Interviewer: What is the target, and where does the binder sit?

Designer: It is RimP, a bacterial ribosome maturation factor. A 68-residue minibinder pairs with one of its strands and covers the neighbouring helix. All structures and outcomes here are computed, not measured.

Interviewer: The target sequence is: MVSENEIHQQINSYLKDENMELYDLNITNFPNISKVEIFIYSDAEVNLDTTSRLNKQLSRVIEEFGYEKGSYDMIVSSPGIERKLKTLRHYELSIGELIKIKLSNPIDDTYTFEGTLISVSDKSLHLKTVEGEFDINISEIKNAKVEFKQFKEKIKG

The starting binder, our first parent, is: QRLDADEVKKREIMKGFTFIKRDGDILIFERDDLIVYAYKDKYGVITFIVHDLDTNTYFIFDLPDRNQ

Computed backbone of the complex, before any changes:
Amino acid sequence: MVSENEIHQQINSYLKDENMELYDLNITNFPNISKVEIFIYSDAEVNLDTTSRLNKQLSRVIEEFGYEKGSYDMIVSSPGIERKLKTLRHYELSIGELIKIKLSNPIDDTYTFEGTLISVSDKSLHLKTVEGEFDINISEIKNAKVEFKQFKEKIKG
Amino acid sequence: QRLDADEVKKREIMKGFTFIKRDGDILIFERDDLIVYAYKDKYGVITFIVHDLDTNTYFIFDLPDRNQ
């Protein structure tokens, strides 16, 4: 039985050679077809020649794990500008971005925090908001994302 | 807020592509074995969906509007 962790490691290793990183991997096996979703992260702007090369090479990687042509659909994508933050690595990649955090339990009746992500440790993150600076335990976060509506101000600033 | 085909075609990433048609808010371009779908959401983010006909695979990415 092929392990998703092994596929994850091989895909990430290839992406690292391309100066990219695996952001997320989702494989769903149906009786007649498998769905392979590969989310990549890159600091550089993606161009169409790169996308074609990546798709061809990533197809070869997953086929080495026993997925045959015609038996899978593969979609490769970058995370959206309002990308979801789920893992410690996702937060690390978003230092300096404006983020929105929803807590599982409120702090002083407040569930939602918006601010610039200043730093990340193994258990917490430091957020600078208009109301002050906060240390937030990652375990207390229900969901989080990069906040798009501040994108224009960031570009102009 | 509709995406303008001439503005999209001018982008460096669209070099060599031919505009085929607009289907609602979606622009469709072709080059060799690639079909590109482009649309802009309500926040001004442009999504490109690249269908590689040779492999029958997709690549999806977002770009901000390049107005500076």
């Amino acid at each position: 039985m092929v392990s998703e962790n092994e596929i994850h490691q091989q895909i990430n290793s290839y992406l690292k050679d391309e100066n990219m990183e695996l952001y997320d991997l989702n494989i769903t096996n149906f009786p007649n077809i498998s769905k392979v979703e590969i989310f990549i992260y890159s600091d550089a702007e993606v161009n169409l020649d790169t996308t074609s090369r990546l798709n061809k090479q990533l197809s070869r990687v997953i086929e080495e794990f026993g997925y045959e042509k015609g038996s899978y659909d593969m979609i490769v994508s970058s995370p959206g500008i309002e990308r979801k933050l789920k893992t410690l690595r996702h937060y690390e990649l978003s230092i300096g971005e404006l983020i929105k955090i929803k807590l599982s339990n409120p702090i002083d009746d407040t569930y939602t925090f918006e601010g610039t992500l200043i730093s990340v440790s193994d258990k917490s993150l430091h957020l600078k908001t208009v109301e002050g600076e906060f240390d937030i335990n990652i375990s207390e976060i229900k969901n989080a994302k990069v906040e798009f509506k501040q994108f224009k101000e960031k570009i102009k600033g | 807020q509709r995406l303008d085909a001439d503005e999209v075609k001018k982008r460096e990433i669209m070099k060599g592509f031919t505009f085929i048609k607009r289907d609602g808010d979606i622009l469709i371009f072709e080059r060799d074995d690639l079909i590109v779908y482009a649309y802009k959401d309500k926040y001004g983010v442009i999504t490109f969906i690249v269908h590689d006909l040779d492999t029958n695979t997709y690549f999806i990415f977002d770009l901000p509007d390049r107005n500076q």

How does the mutant with binder edits F61Y and L63A fare?

Designer: Phe61 rests on target Leu48, and Leu63 on target Glu45. The modelled interface holds about level, so the parent stays. Tyr61 meets target Glu45 and Val46, and binder Arg11 gains a salt bridge to that glutamate, perhaps offsetting the lost packing.

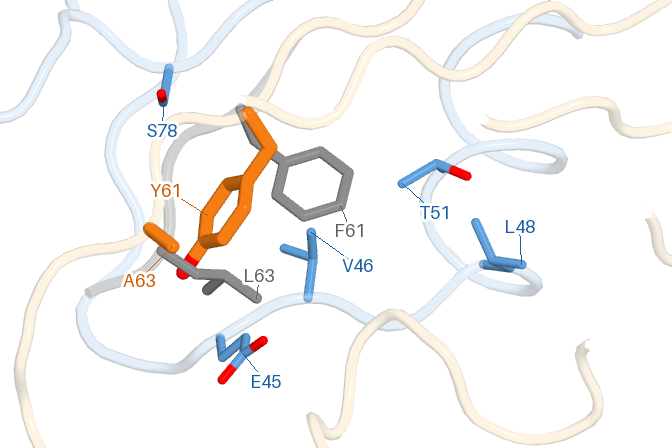
F61Y and L63A near target Glu45, Val46 and Leu48, with old side chains gray, new ones orange and target residues blue. Each close-up shows one of several predicted models, with close polar atoms joined by dashes; only those that persist from model to model count as bonds in the text.

Interviewer: What about F59S with F61H?

Designer: Phe59 nestles among target Ile40, Val46, Thr51, Leu54, Asn55 and Val76, while Phe61 covers target Leu48. The modelled interface deteriorates. Neither replacement can be placed reliably, but polar side chains probably suit this largely hydrophobic patch poorly.

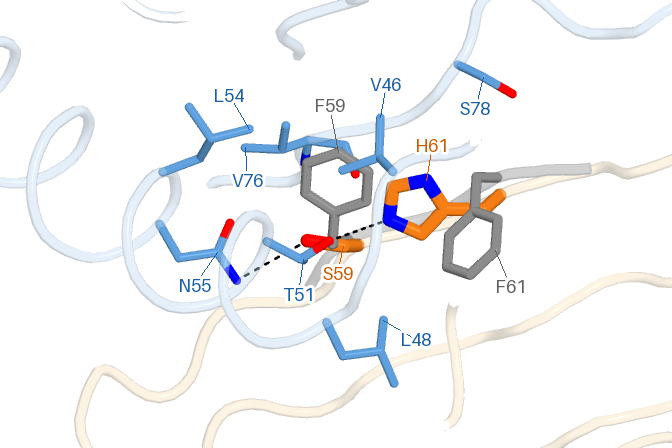
F59S and F61H near target Leu48, Leu54 and Val76.

Interviewer: And D52Y?

Designer: Asp52 only grazes target Ser52. With this edit the modelled interface improves, and the mutant becomes the parent. Tyr52 hydrogen-bonds to target Thr51 and the Ser52 backbone, and lies against both and Asn55. Its longer reach likely helps in this pose.

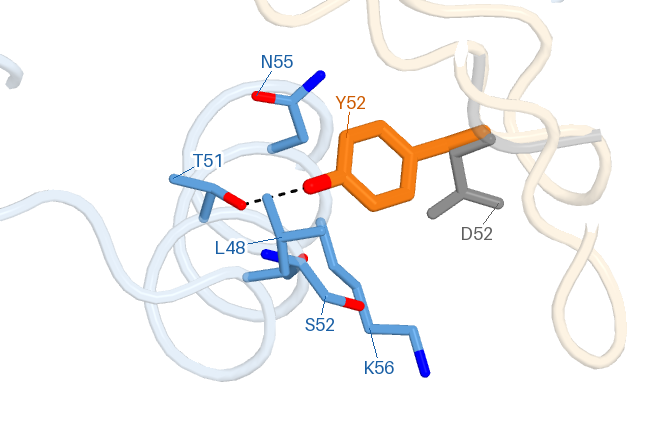
D52Y beside target Thr51, Ser52 and Asn55.

Interviewer: What do T57Q and I60Y do?

Designer: Thr57 hydrogen-bonds to target Asn55 and touches Met74. Ile60 contacts target Ile75 and Ser77, pairing through its backbone with Val76 and Ser78. The modelled interface deteriorates sharply. No dependable pose emerges; the extra bulk may disrupt strand pairing, though neither edit is isolated.

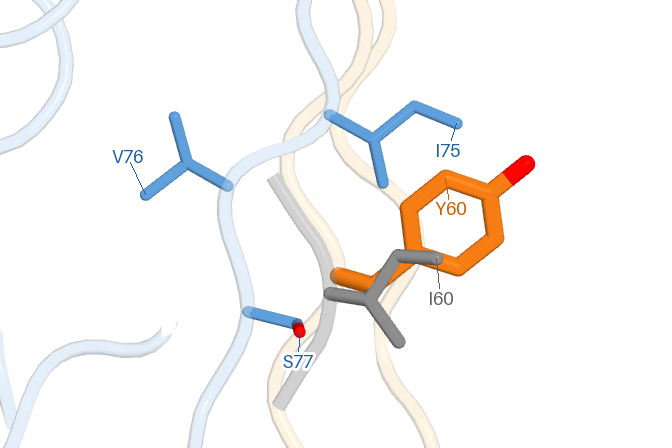
I60Y beside target Ile75, Val76 and Ser77.

Interviewer: And Y58I with I60E?

Designer: Tyr58 and Ile60 both pair with the target strand and lean on its Ile75. Here the modelled interface deteriorates. The strand's hydrogen bonds survive, but neither replacement covers Ile75, suggesting that side-chain packing matters alongside backbone pairing.

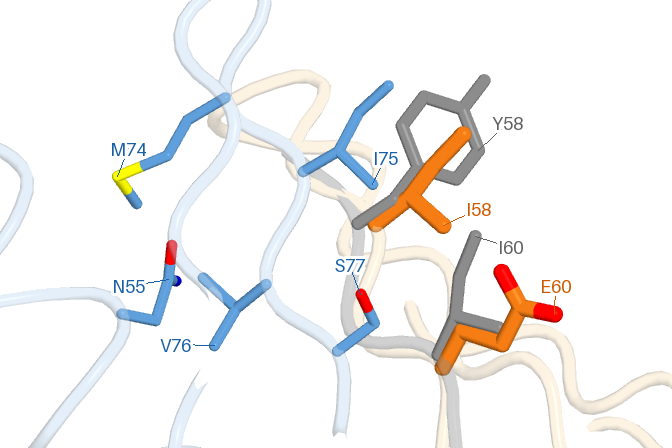
Y58I and I60E along target Met74, Ile75, Val76 and Ser77.

Interviewer: What happens with Y52N and L63R?

Designer: Tyr52 engages target Thr51, Ser52 and Asn55, while Leu63 now just brushes target Ile81. The modelled interface deteriorates. Asn52 has only a hydrogen bond to target Ser52, and losing the ring may outweigh Arg63's new salt bridge to target Glu45.

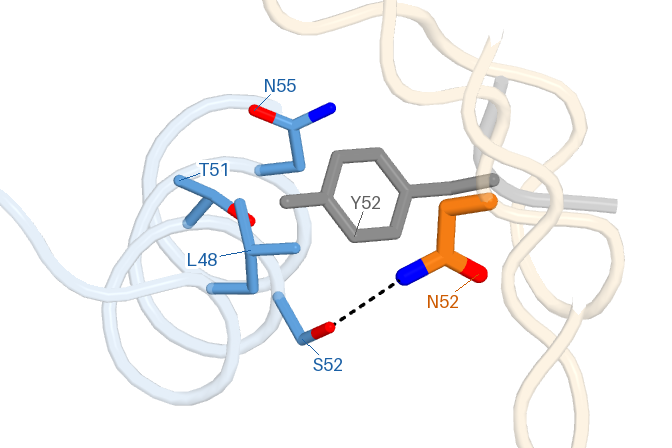
Y52N near target Thr51, Ser52 and Asn55.

Interviewer: How about F59D?

Designer: Phe59 sits between the target's helix and strand, against Ile40, Leu54 and Val76, among others. The modelled interface deteriorates severely. The pose is uncertain, but burying a charge among hydrophobic residues is probably costly.

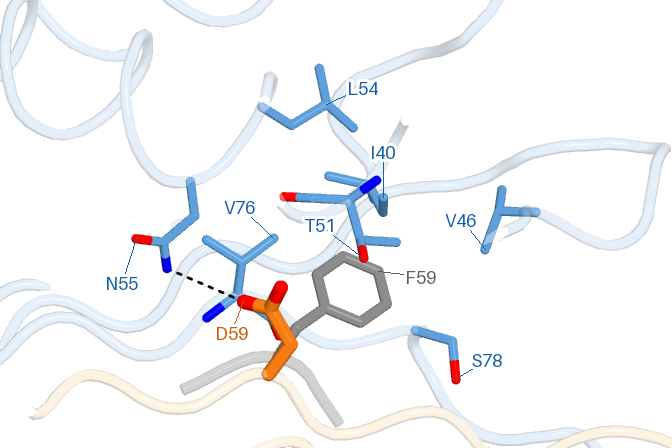
F59D among target Ile40, Leu54 and Val76.

Interviewer: And V45L with T57S?

Designer: Val45 touches target Ile81, and Thr57 meets target Asn55 and Met74. The modelled interface improves, so both edits carry forward. Ser57 keeps threonine's contacts, while Leu45 has no persistent partner. Binder Tyr43, Phe59 and Leu63 gain contacts with target Ile81, Met74 and Glu45, respectively. That resettling may explain the gain, but neither edit can take sole credit.

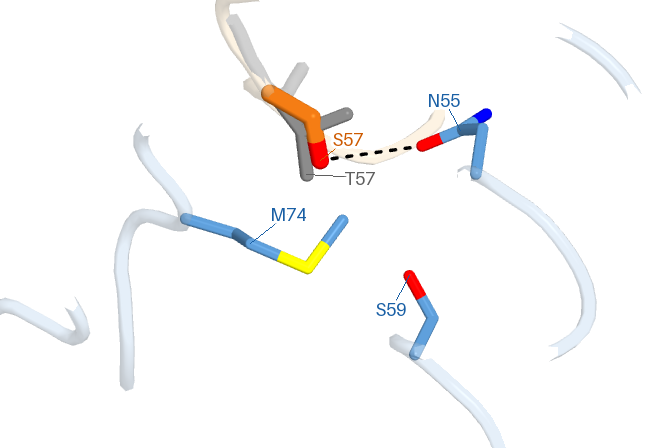
T57S near target Asn55, Ser59 and Met74.

Interviewer: What of V8F with Y52D?

Designer: Val8, in the binder's helix, has no lasting target contact; Tyr52 lies against the target helix. The modelled interface improves, making this the parent. Phe8 also lacks a partner, but the pose shifts. Binder Asp52 and Asp33 form salt bridges to target Lys56, binder Arg31 pairs with target Asp49, and binder Met14 reaches target Leu48. Since tyrosine outranks aspartate in the starting binder, the preference probably depends on pose and accompanying edits.

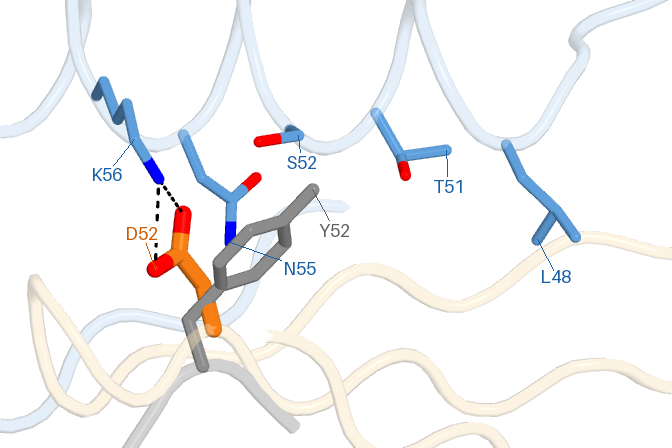
Y52D near target Ser52, Asn55 and Lys56.

Interviewer: And D6E?

Designer: Asp6, also in the binder's helix, makes no stable target contact. The modelled interface is essentially unchanged, and the parent stays. Glu6 keeps the charge and lies away from RimP, which likely explains why.

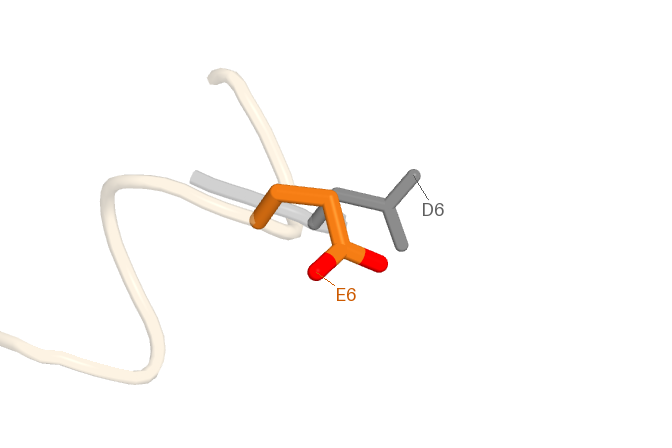
D6E, with no target residue close enough to draw.

Interviewer: What does R66L do?

Designer: Arg66, in a binder loop, skims target Glu45. With leucine, the modelled interface deteriorates. Leu66 finds no regular partner, and binder Tyr43 loses target Phe148. Removing a positive charge near the glutamate may contribute.

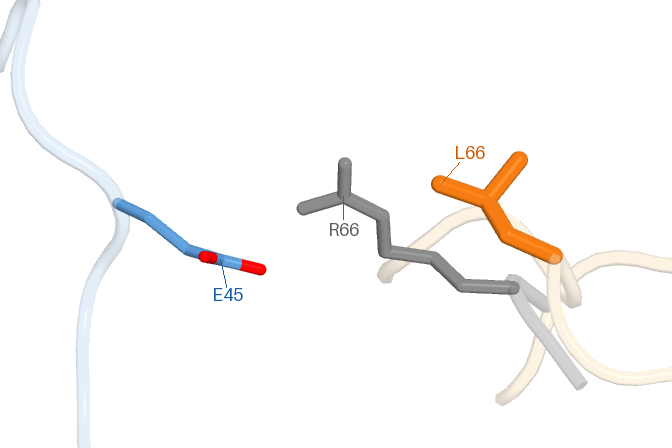
R66L near target Glu45.

Interviewer: How do F8L and F17W fare?

Designer: Phe8 has no consistent target contact, while Phe17 reaches from a loop to target Leu48. The modelled interface deteriorates. Leu8 likewise has no partner and Trp17 still touches that leucine, so the contacts don't explain it.

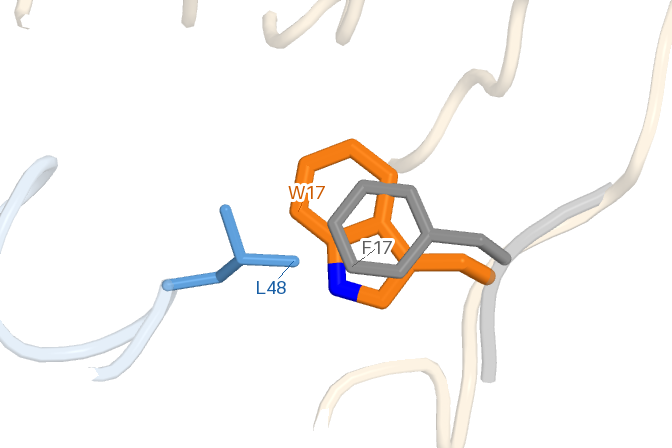
F17W beside target Leu48.

Interviewer: And K40L?

Designer: Lys40 sits on a binder strand without engaging RimP. Little changes in the modelled interface, and the edit is not kept. Leu40 is also out of reach, so the charge probably matters little.

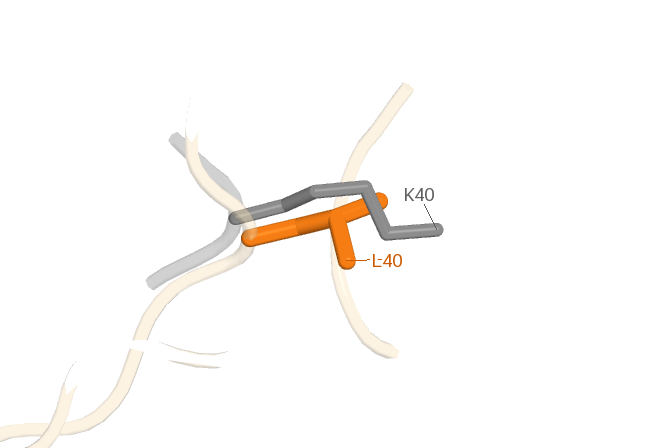
K40L, with no target residue near enough to show.

Interviewer: What about Y43A with F59M?

Designer: Tyr43 hydrogen-bonds to target Glu82 and rests on it and Phe148; Phe59 fills the hydrophobic pocket. The modelled interface deteriorates greatly. Neither new residue has a trustworthy position. Methionine may fill the pocket less well than a ring, but losing tyrosine could matter too.

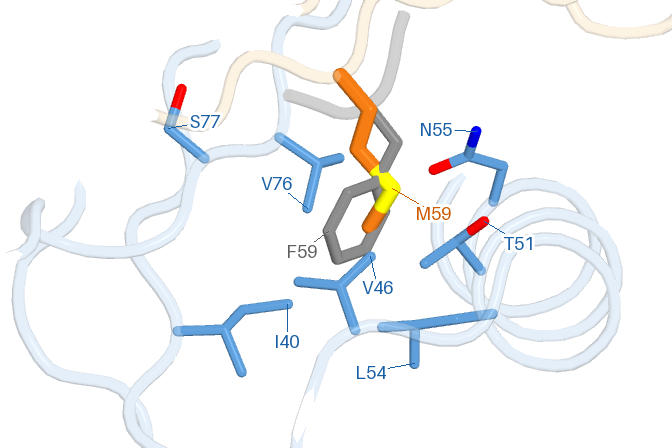
F59M among target Ile40, Val46, Leu54 and Val76.

Interviewer: And V50N with S57F?

Designer: Val50 lightly contacts target Leu48 and Thr51, while Ser57 hydrogen-bonds to target Asn55 and touches Met74. For this pair, the modelled interface deteriorates. Asn50 stays marginal. Phe57 adds packing, including on target Ser59 and Tyr72, but lacks the hydrogen bond, and binder Arg31 and Asp33 lose their salt bridges. The ring may nudge the binder out of place.

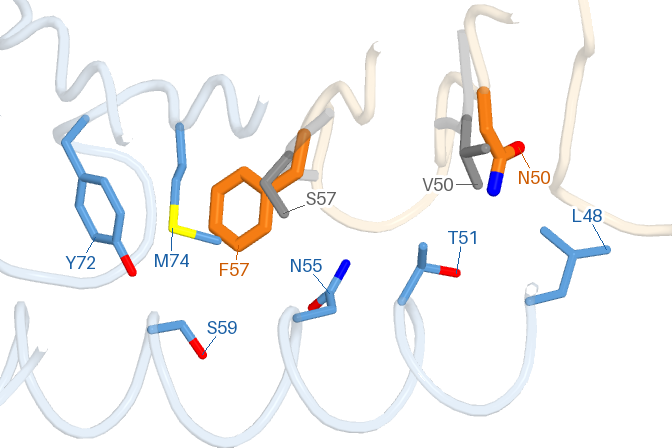
V50N and S57F near target Leu48, Asn55, Tyr72 and Met74.

Interviewer: What happens with M14I and F59N?

Designer: Met14 covers target Leu48, and Phe59 occupies the pocket. The modelled interface deteriorates steeply. Ile14 loses its contact, while Asn59 only touches target Thr51 and hydrogen-bonds to Asn55. Binder Ile13 also leaves target Leu48. Lost hydrophobic packing at both sites is the likely cause.

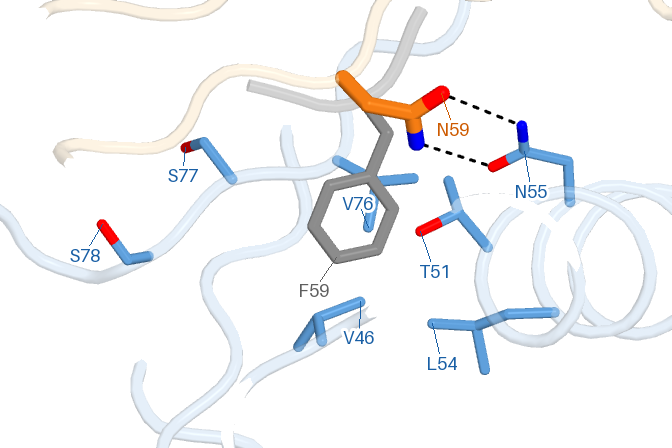
F59N near target Thr51, Leu54 and Asn55.

Interviewer: Which mutant ranks highest overall?

Designer: The one carrying V8F, V45L and T57S, with binder position 52 back at aspartate. Its modelled interface improves greatly on the start and is predicted with confidence. Its sequence is: QRLDADEFKKREIMKGFTFIKRDGDILIFERDDLIVYAYKDKYGLITFIVHDLDTNSYFIFDLPDRNQ

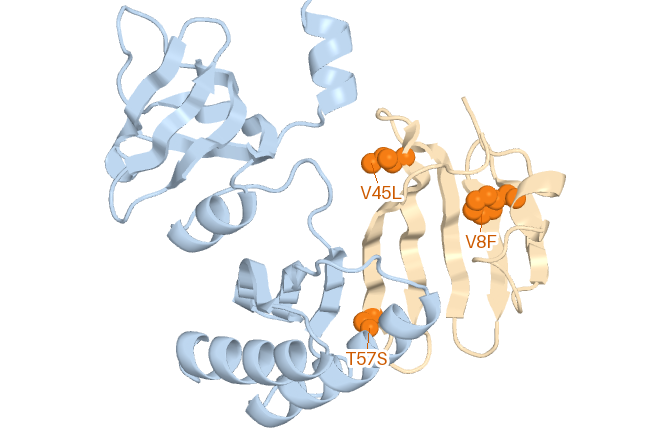
The final complex, with the target pale blue, the binder pale orange and side chains that differ from the start as orange spheres.

Interviewer: What does this target want from a binder?

Designer: The predictions favor a binder strand whose Tyr58 and Ile60 pair with the backbone of target Met74, Val76 and Ser78, with hydrophobic cover for target Ile75. Binder Phe59 fills the adjacent pocket, and every mutant replacing it ranks lower. Position 57 appears to suit a small hydroxyl side chain that hydrogen-bonds to target Asn55.

Around that core, they favor hydrophobic binder residues at 13, 14, 17 and 61 against target Leu48, and Tyr43 against target Glu82 and Phe148. Binder Asp33, Asp52 and Asp54 complement target Lys56, though position 52 depends on context. Arginine suits binder position 31, opposite target Asp49, and position 66, near target Glu45.

They argue against charge or polarity at binder position 59 and, less certainly because those edits come paired, against bulk at 57 and tyrosine or glutamate at 60.